Scientist: How does a small helical protein grip a surface that mixes charged side chains, exposed backbone and nonpolar patches? The target is a putative bacterial nuclease of the restriction endonuclease-like (RecB) superfamily.

Its sequence is: MITPIPSSDGSGYASLLAELKERIRTARLQASVAVNRELILLYWSIGREILARQTAEGWGARVIDRLAADLRRDFPDMPGLSPRNLKYMRAFAEAFPKEEIVQQVVAQLPWGHNVKLVEALKDPAERLWYARQAFEHGWSRSCP

The starting 64-residue minibinder is: SLKDEVDRADREADVAQRRVKRMRRNPGNVSPAELSAAKREYERLSQRFFRLAMLWARQQAANQ

Predicted complex (target, then binder):
């Protein structure tokens, strides 16, 4: 099969793919008491890289589809590398841009809380405030 | 296997999301109640996917 890779500047894509593959390998190798936290941090880091390259290089949705296919091929035993979930990872990273907050607060919340915060609140300050409240008070995932 | 369950849940969430997108593109053919129900179903399936993905991650850590 000879299908040209759709990229006029393929070095940026190859660099992103290599970086994401290394992050996935590192996350899979970590033995962790907080396994959910590590998966959330991996998702966030993938989303940060996609968002950064999309902003700098103007990548569209087709690149995410290609990235999903390439990652699934290289990590066939890892679920969740669909285009839908990669787009969610990007949205998640956009919603919580500061790594310290994600590591200290957001990654410790049940994933359902994080999904609700991203979907229900558009204002970054409100998202942060509710994430901190949920963490400090042990709120259910039906908050905010 | 658990991976297969996660992948199935992922596909089911994808189907549900595409249904919501179609309804939004064709609003004259869909009542507000139908759209709301489809959105809730997508949210349910998305949450199921994430719970299974987290369980898979725990299984991987336990096999270390």

Colleague: It has to bury nonpolar surface while finding partners for the polar groups it covers. All structures and binding effects here are computed, with none measured in an assay.

Scientist: Binder Asp7, in the first helix, grazes target Pro79 and Gly80. After Asp7→Tyr, how well does it bind?

Colleague: Probably far less well, with no reliable pose predicted. The ring may be too bulky beside that loop.

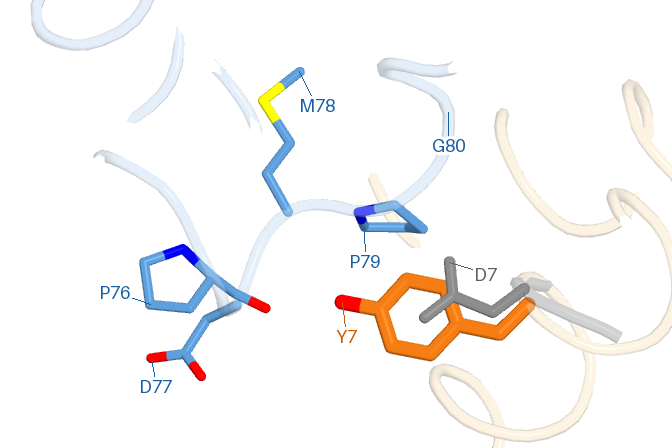
Asp7→Tyr is overlaid on the earlier pose near target Pro79 and Gly80, with the old side chain gray, the new orange and target residues blue. The close-ups each come from a single predicted structure, whose polar contacts are dashed; the text follows the consensus of the predictions, so the two can differ.

Scientist: Binder Asp10 hydrogen-bonds to target Ser82 and forms a salt bridge with target Arg84. Binder Asp14 brushes that arginine, and Arg51 has no steady partner. Would binding be better or worse after Asp10→Glu/Asp14→Gly/Arg51→Lys?

Colleague: Much worse, the prediction says, and the placement is uncertain. Glutamate may overreach and glycine may loosen the helix, but their effects cannot be separated.

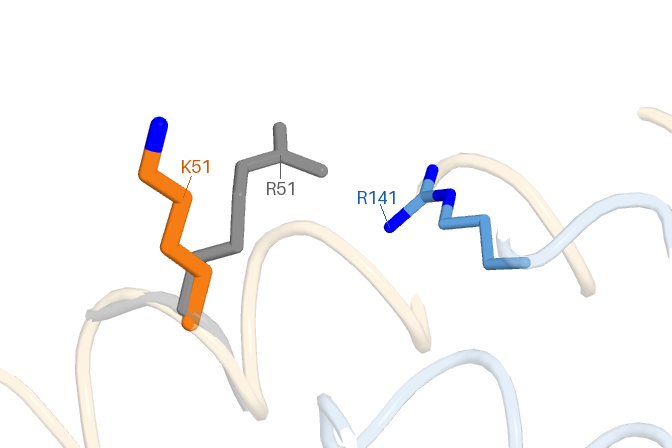
Arg51→Lys is overlaid on the earlier pose near target Arg141.

Scientist: In the binder's second helix, Arg58 rests against target Val35. Should I expect Arg58→Gln to boost binding?

Colleague: Yes, a large boost is predicted. Glutamine keeps that contact, while binder Tyr42 and Ser46 gain contacts with target Arg84, and binder Gln47 hydrogen-bonds to the target's Gly112 backbone. A shorter, neutral residue may let the helix settle better. This becomes the template, the design that further changes build on and are compared with.

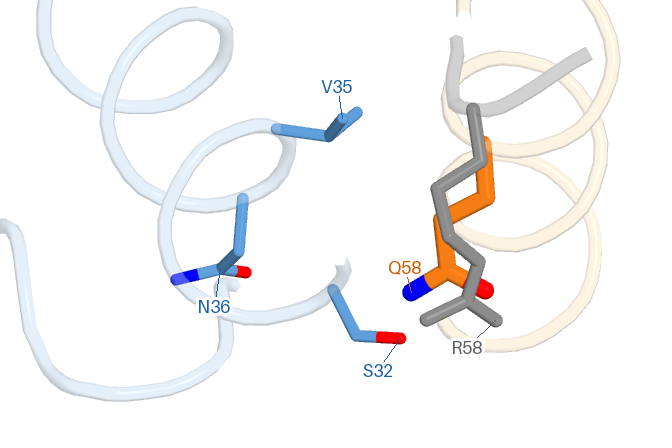
Arg58→Gln is shown with target Ser32, Val35 and Asn36.

Scientist: Binder Tyr42 lies against target Arg84 and hydrogen-bonds to it and target Tyr88. Does Tyr42→Arg favour binding or disfavour it?

Colleague: It strongly disfavours predicted binding. The new arginine finds no steady partner, perhaps because the target's arginine repels it.

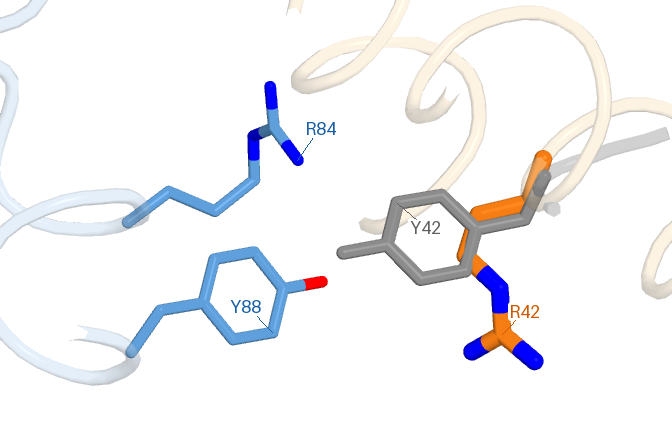
Tyr42→Arg is shown with target Arg84 and Tyr88.

Scientist: Binder Asp10 holds target Ser82 and Arg84, while binder Glu43 and Ala53 skim target Lys116 and Leu39, respectively. How well does Asp10→Pro/Glu43→Asp/Ala53→Gly bind?

Colleague: Probably far less well, and the model cannot place it reliably. Proline removes the acidic group at position 10, and both proline and glycine may destabilize their helices.

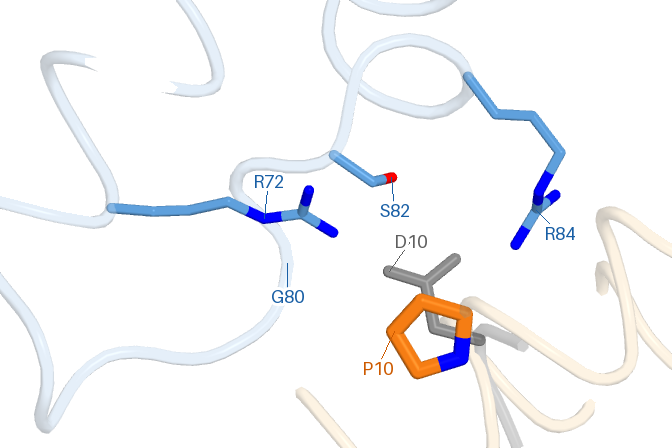
Asp10→Pro is overlaid on the earlier pose near target Ser82 and Arg84.

Scientist: Binder Tyr42 bonds to target Arg84 and Tyr88, Glu43 grazes target Lys116, and Met54 touches target Asn36. Is binding better or worse after Tyr42→Arg/Glu43→His/Met54→Phe?

Colleague: Far worse, apparently, with no dependable predicted complex. Tyr42→Arg is already costly alone, so this says little about the other two.

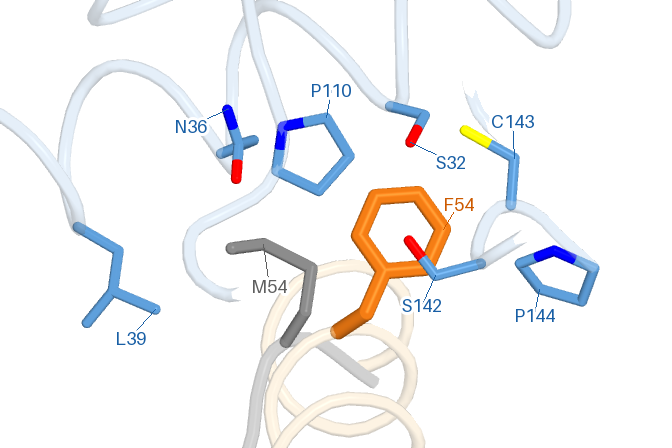
Met54→Phe is shown with target Ser32, Asn36, Leu39 and Pro110.

Scientist: Binder Gln47 contacts target Gly112 and Lys116, and binder Phe49 covers target Gly80 and Asn85. Should I expect a boost from changing both along with that same tyrosine, in Tyr42→Arg/Gln47→Ala/Phe49→Val?

Colleague: No, expect a steep decline and an unsettled pose. Shortening two contacting side chains may compound the loss of the tyrosine.

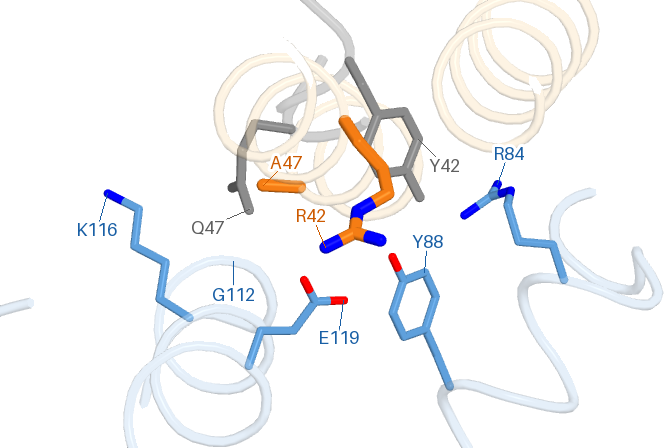
Tyr42→Arg/Gln47→Ala is shown with target Arg84, Tyr88, Gly112 and Lys116.

Scientist: Binder Met54 sits against target Asn36. Does Met54→Tyr favour binding or disfavour it?

Colleague: It disfavours it in the model. Tyrosine reaches target Pro110 and binder Ala61 meets target Val35, but binder Gln47 loses target Gly112 and binder Gln58 loses Val35. Fitting the ring into this template may shift the helix.

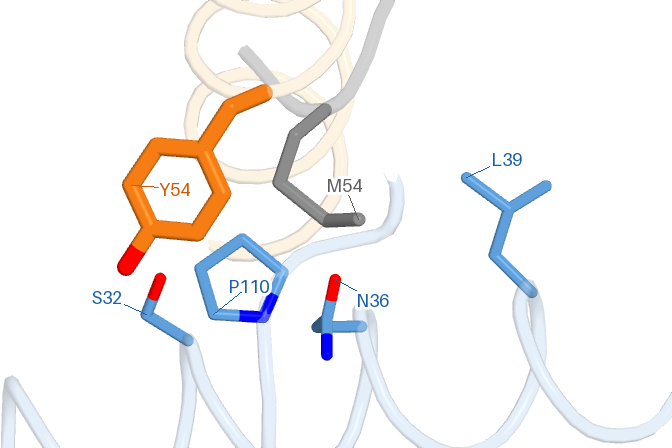
Met54→Tyr is shown with target Asn36 and Pro110.

Scientist: Binder Asp10 and Gln17 both contact target Arg84, and binder Gln58 touches target Val35. After Asp10→Glu/Gln17→Glu/Gln58→Ala, how good is binding?

Colleague: Probably much poorer, with no convincing pose computed. Extra negative charge near the arginine seems insufficient, perhaps because geometry matters too, though no single change can be blamed.

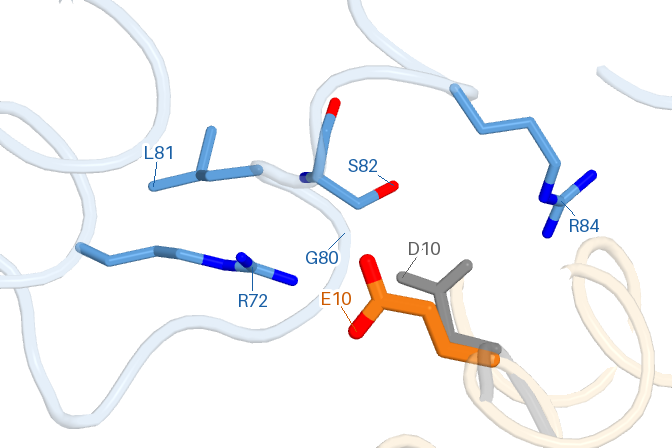
Asp10→Glu is overlaid on the earlier pose near target Ser82 and Arg84.

Scientist: Asp10→Ser/Asp14→Gly/Gln58→Ser replaces two binder acids near target Arg84 and the glutamine against target Val35. Would it bind better or worse?

Colleague: Far worse, by prediction, and its position is unresolved. Serine cannot replace the salt bridge at position 10, which plausibly contributes.

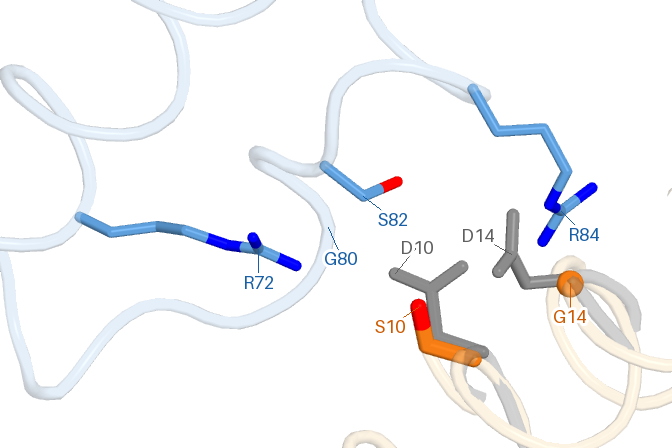
Asp10→Ser/Asp14→Gly is overlaid on the earlier pose near target Ser82 and Arg84.

Scientist: Binder Ser46 hydrogen-bonds to target Arg84. Should I expect Ser46→Asp to strengthen binding?

Colleague: No, expect a decline. Aspartate forms a salt bridge with that arginine and both touches and hydrogen-bonds to target Tyr88, but binder Tyr42 stops lying against the arginine. In this template, the new bonds may not repay that loss and the cost of stripping water from a charge.

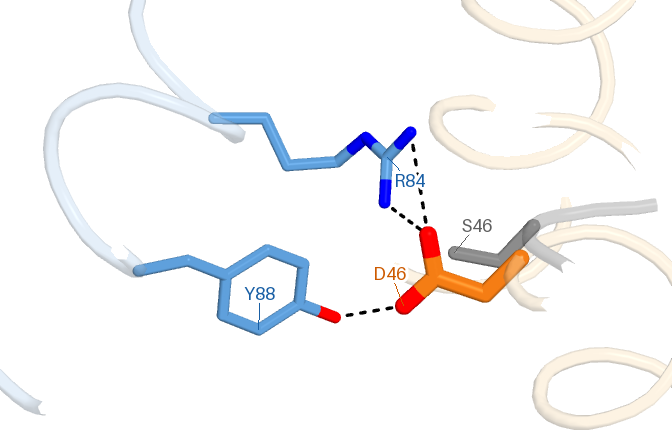
Ser46→Asp is shown with target Arg84 and Tyr88.

Scientist: What about changing only binder Asp10, the partner of target Ser82 and Arg84? Does Asp10→Gln favour binding or disfavour it?

Colleague: It heavily disfavours modelled binding, leaving no trustworthy pose. Glutamine is neutral and longer, so aspartate's charge, its short reach or both appear important.

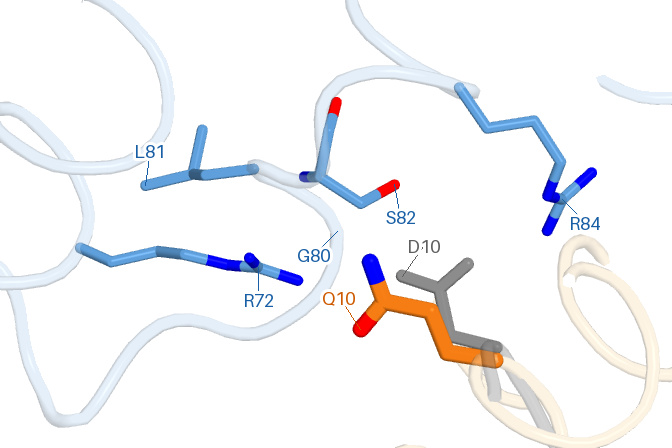
Asp10→Gln is overlaid on the earlier pose near target Ser82 and Arg84.

Scientist: Binder Gln47 bonds to the target's Gly112 backbone, while binder Glu43 and Ala61 brush target Lys116 and Val35. How well does Glu43→Gln/Gln47→Phe/Ala61→Ser bind?

Colleague: Far less well, the model suggests. Phenylalanine meets target Gly112 and Val115, and the other two new residues make only glancing contact. Despite added packing elsewhere, the backbone bond goes, as do binder Tyr42's packing and Ser46's bond with target Arg84. Those losses may outweigh the gains.

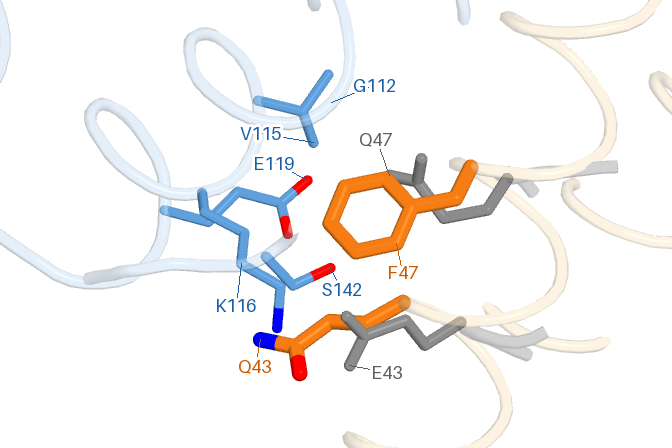
Glu43→Gln/Gln47→Phe is shown with target Gly112, Val115, Lys116 and Glu119.

Scientist: Would binding be better or worse after Gln47→Met alone, replacing the binder's contact with target Gly112 and Lys116?

Colleague: Worse, according to the prediction. Methionine touches target Val115 but lacks the backbone bond. Binder Ser46 switches from target Arg84 to Glu119, and binder Tyr42 loses its packing on target Arg84 and its bond to Tyr88, suggesting a disturbed polar network.

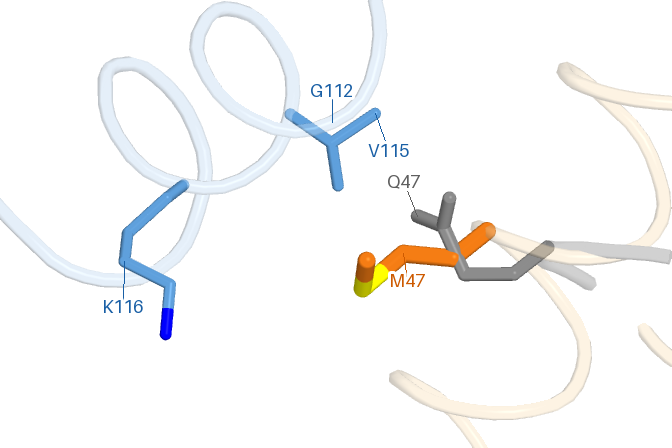
Gln47→Met is shown with target Gly112, Val115 and Lys116.

Scientist: Binder Lys3 bonds to the target's Pro76 backbone and lies along its Asp77 and Pro79. Binder Phe49 covers target Gly80 and Asn85, and Ala53 skims target Leu39. Should I expect a boost from Lys3→Leu/Phe49→Trp/Ala53→Gly?

Colleague: No, expect a large drop, with no clear docking position. Leucine cannot make lysine's bond, tryptophan may crowd the loop, and glycine may weaken the helix. Any could contribute.

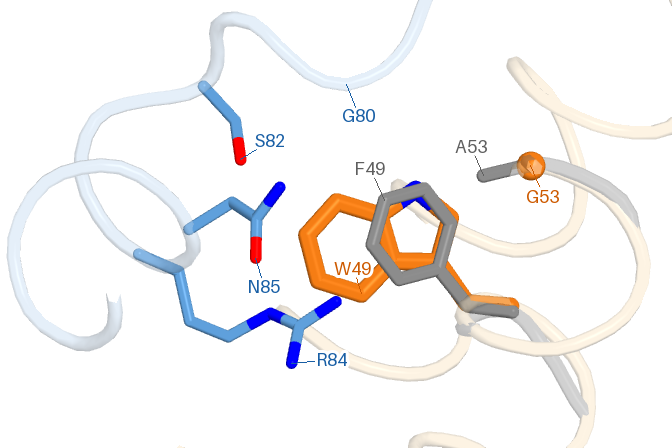
Phe49→Trp/Ala53→Gly is overlaid on the earlier pose near target Gly80 and Asn85.

Scientist: Ser46→Val replaces the binder hydroxyl that bonds to target Arg84. Does that favour binding or disfavour it?

Colleague: It sharply disfavours predicted binding, and the pose is doubtful. A branched, nonpolar side chain probably fits poorly among these polar groups.

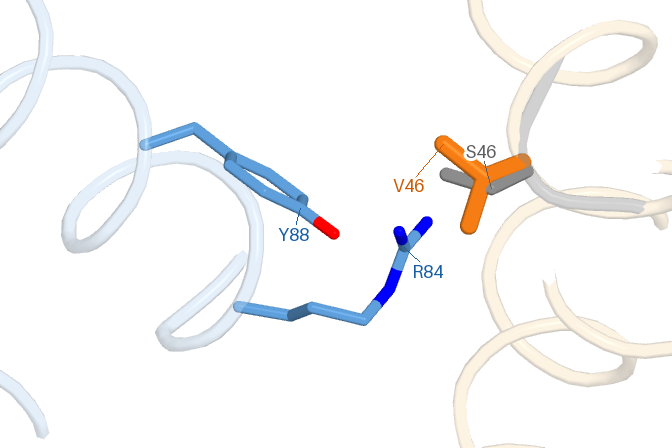
Ser46→Val is overlaid on the earlier pose near target Arg84 and Tyr88.

Scientist: Binder Tyr42 links target Arg84 and Tyr88. After Tyr42→Lys, how well does the variant bind?

Colleague: Probably less well. In the model, lysine forms a salt bridge with target Glu119, while binder Gln17 gains a bond to target Arg84 and binder Gln47 loses target Lys116. Finding an acidic partner may explain why lysine costs less than arginine.

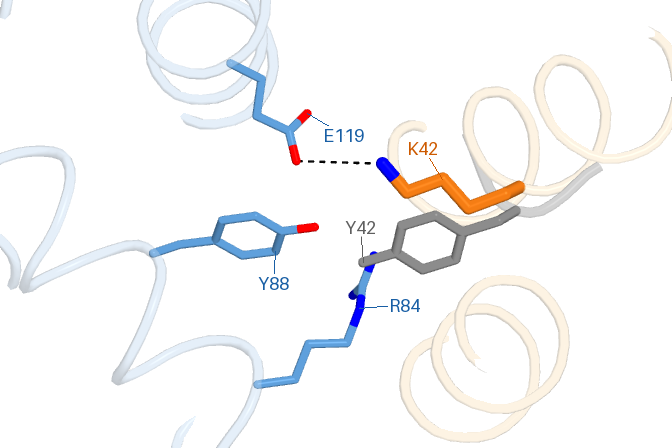
Tyr42→Lys is shown with target Arg84, Tyr88 and Glu119.

Scientist: Binder Gln47 meets target Gly112 and Lys116, Phe49 meets target Gly80 and Asn85, and Met54 meets target Asn36. Would Gln47→Leu/Phe49→Lys/Met54→Ala bind better or worse?

Colleague: Much worse, apparently, with no credible arrangement predicted. Losing a hydrogen bond and two packing side chains together probably removes too much support.

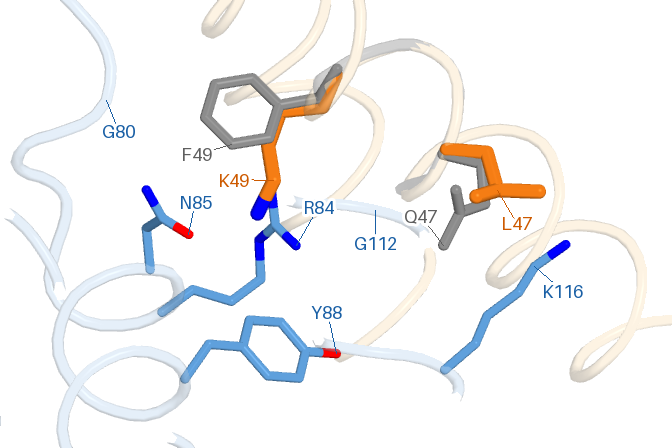
Gln47→Leu/Phe49→Lys is overlaid on the earlier pose near target Gly80, Asn85, Gly112 and Lys116.

Scientist: Binder Ser46 bonds to target Arg84, Ala53 hardly reaches target Leu39, and Met54 touches target Asn36. Should I expect Ser46→Asp/Ala53→Leu/Met54→Tyr to boost binding?

Colleague: Yes, a boost is predicted, and this becomes the template. Binder Asp46 forms salt bridges with target Arg84 and Lys116 and bonds to target Tyr88. Binder Leu53 nestles against target Leu39, Tyr43 and Trp111, while binder Tyr54 bonds to target Ser32 and touches target Pro110. Binder Gln58 gains a bond to the Ser32 backbone and binder Ala61 meets target Val35, though binder Gln47 loses target Gly112 and Tyr42 loses its packing against target Arg84.

Ser46→Asp and Met54→Tyr each lower predicted binding alone. Leucine may seat the helix so that both fit, but no variant isolates it, so the credit belongs to the combination.

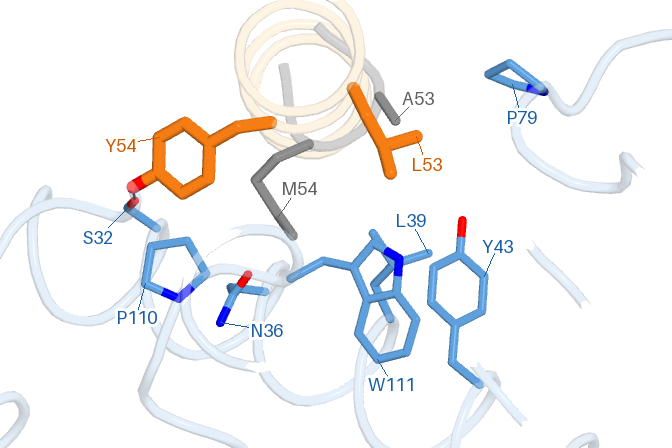
Ala53→Leu/Met54→Tyr is shown with target Ser32, Leu39, Tyr43, Pro110 and Trp111.

Scientist: Which design is best overall?

Colleague: The one carrying Ser46→Asp/Ala53→Leu/Met54→Tyr/Arg58→Gln. It is predicted to bind far better than the start, with a confidently modelled interface.

Its sequence is: SLKDEVDRADREADVAQRRVKRMRRNPGNVSPAELSAAKREYERLDQRFFRLLYLWAQQQAANQ

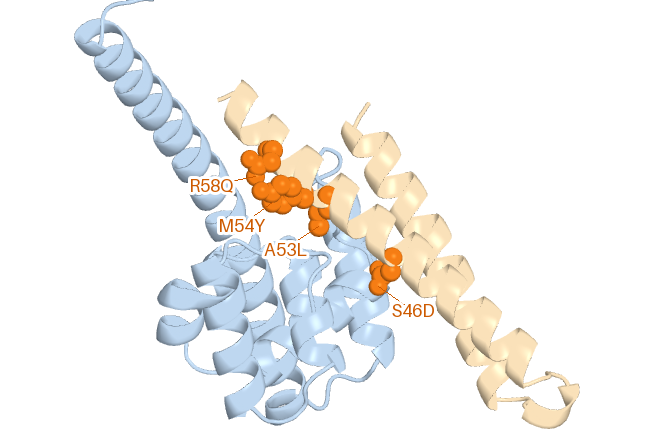
The whole final complex has the target in pale blue, the binder in pale orange and the side chains that differ from the start as orange spheres.

Scientist: So what does this target want from a binder?

Colleague: The predictions favour acids and hydrogen-bonding groups around target Arg84, supplied by binder Asp10, Tyr42 and Asp46. They favour nonpolar cover next door, where binder Phe49 lies over target Gly80 and Asn85, and binder Phe50 and Leu53 occupy the patch around target Trp111. Binder Lys3, Val6 and Trp56 hold the target loop around Pro79, although no variant tests them singly. Near target Ser32 and Val35, glutamine is preferred to arginine at binder position 58, while binder Asp46 and Tyr54 are favoured only as a set with Leu53.

In the binder, the predictions argue against tyrosine at 7, replacing Asp10, positive charge at 42, valine at 46 and nonpolar replacements for Gln47. They also suggest judging each new contact by what it displaces, since a change that costs binding alone can belong to a better combination.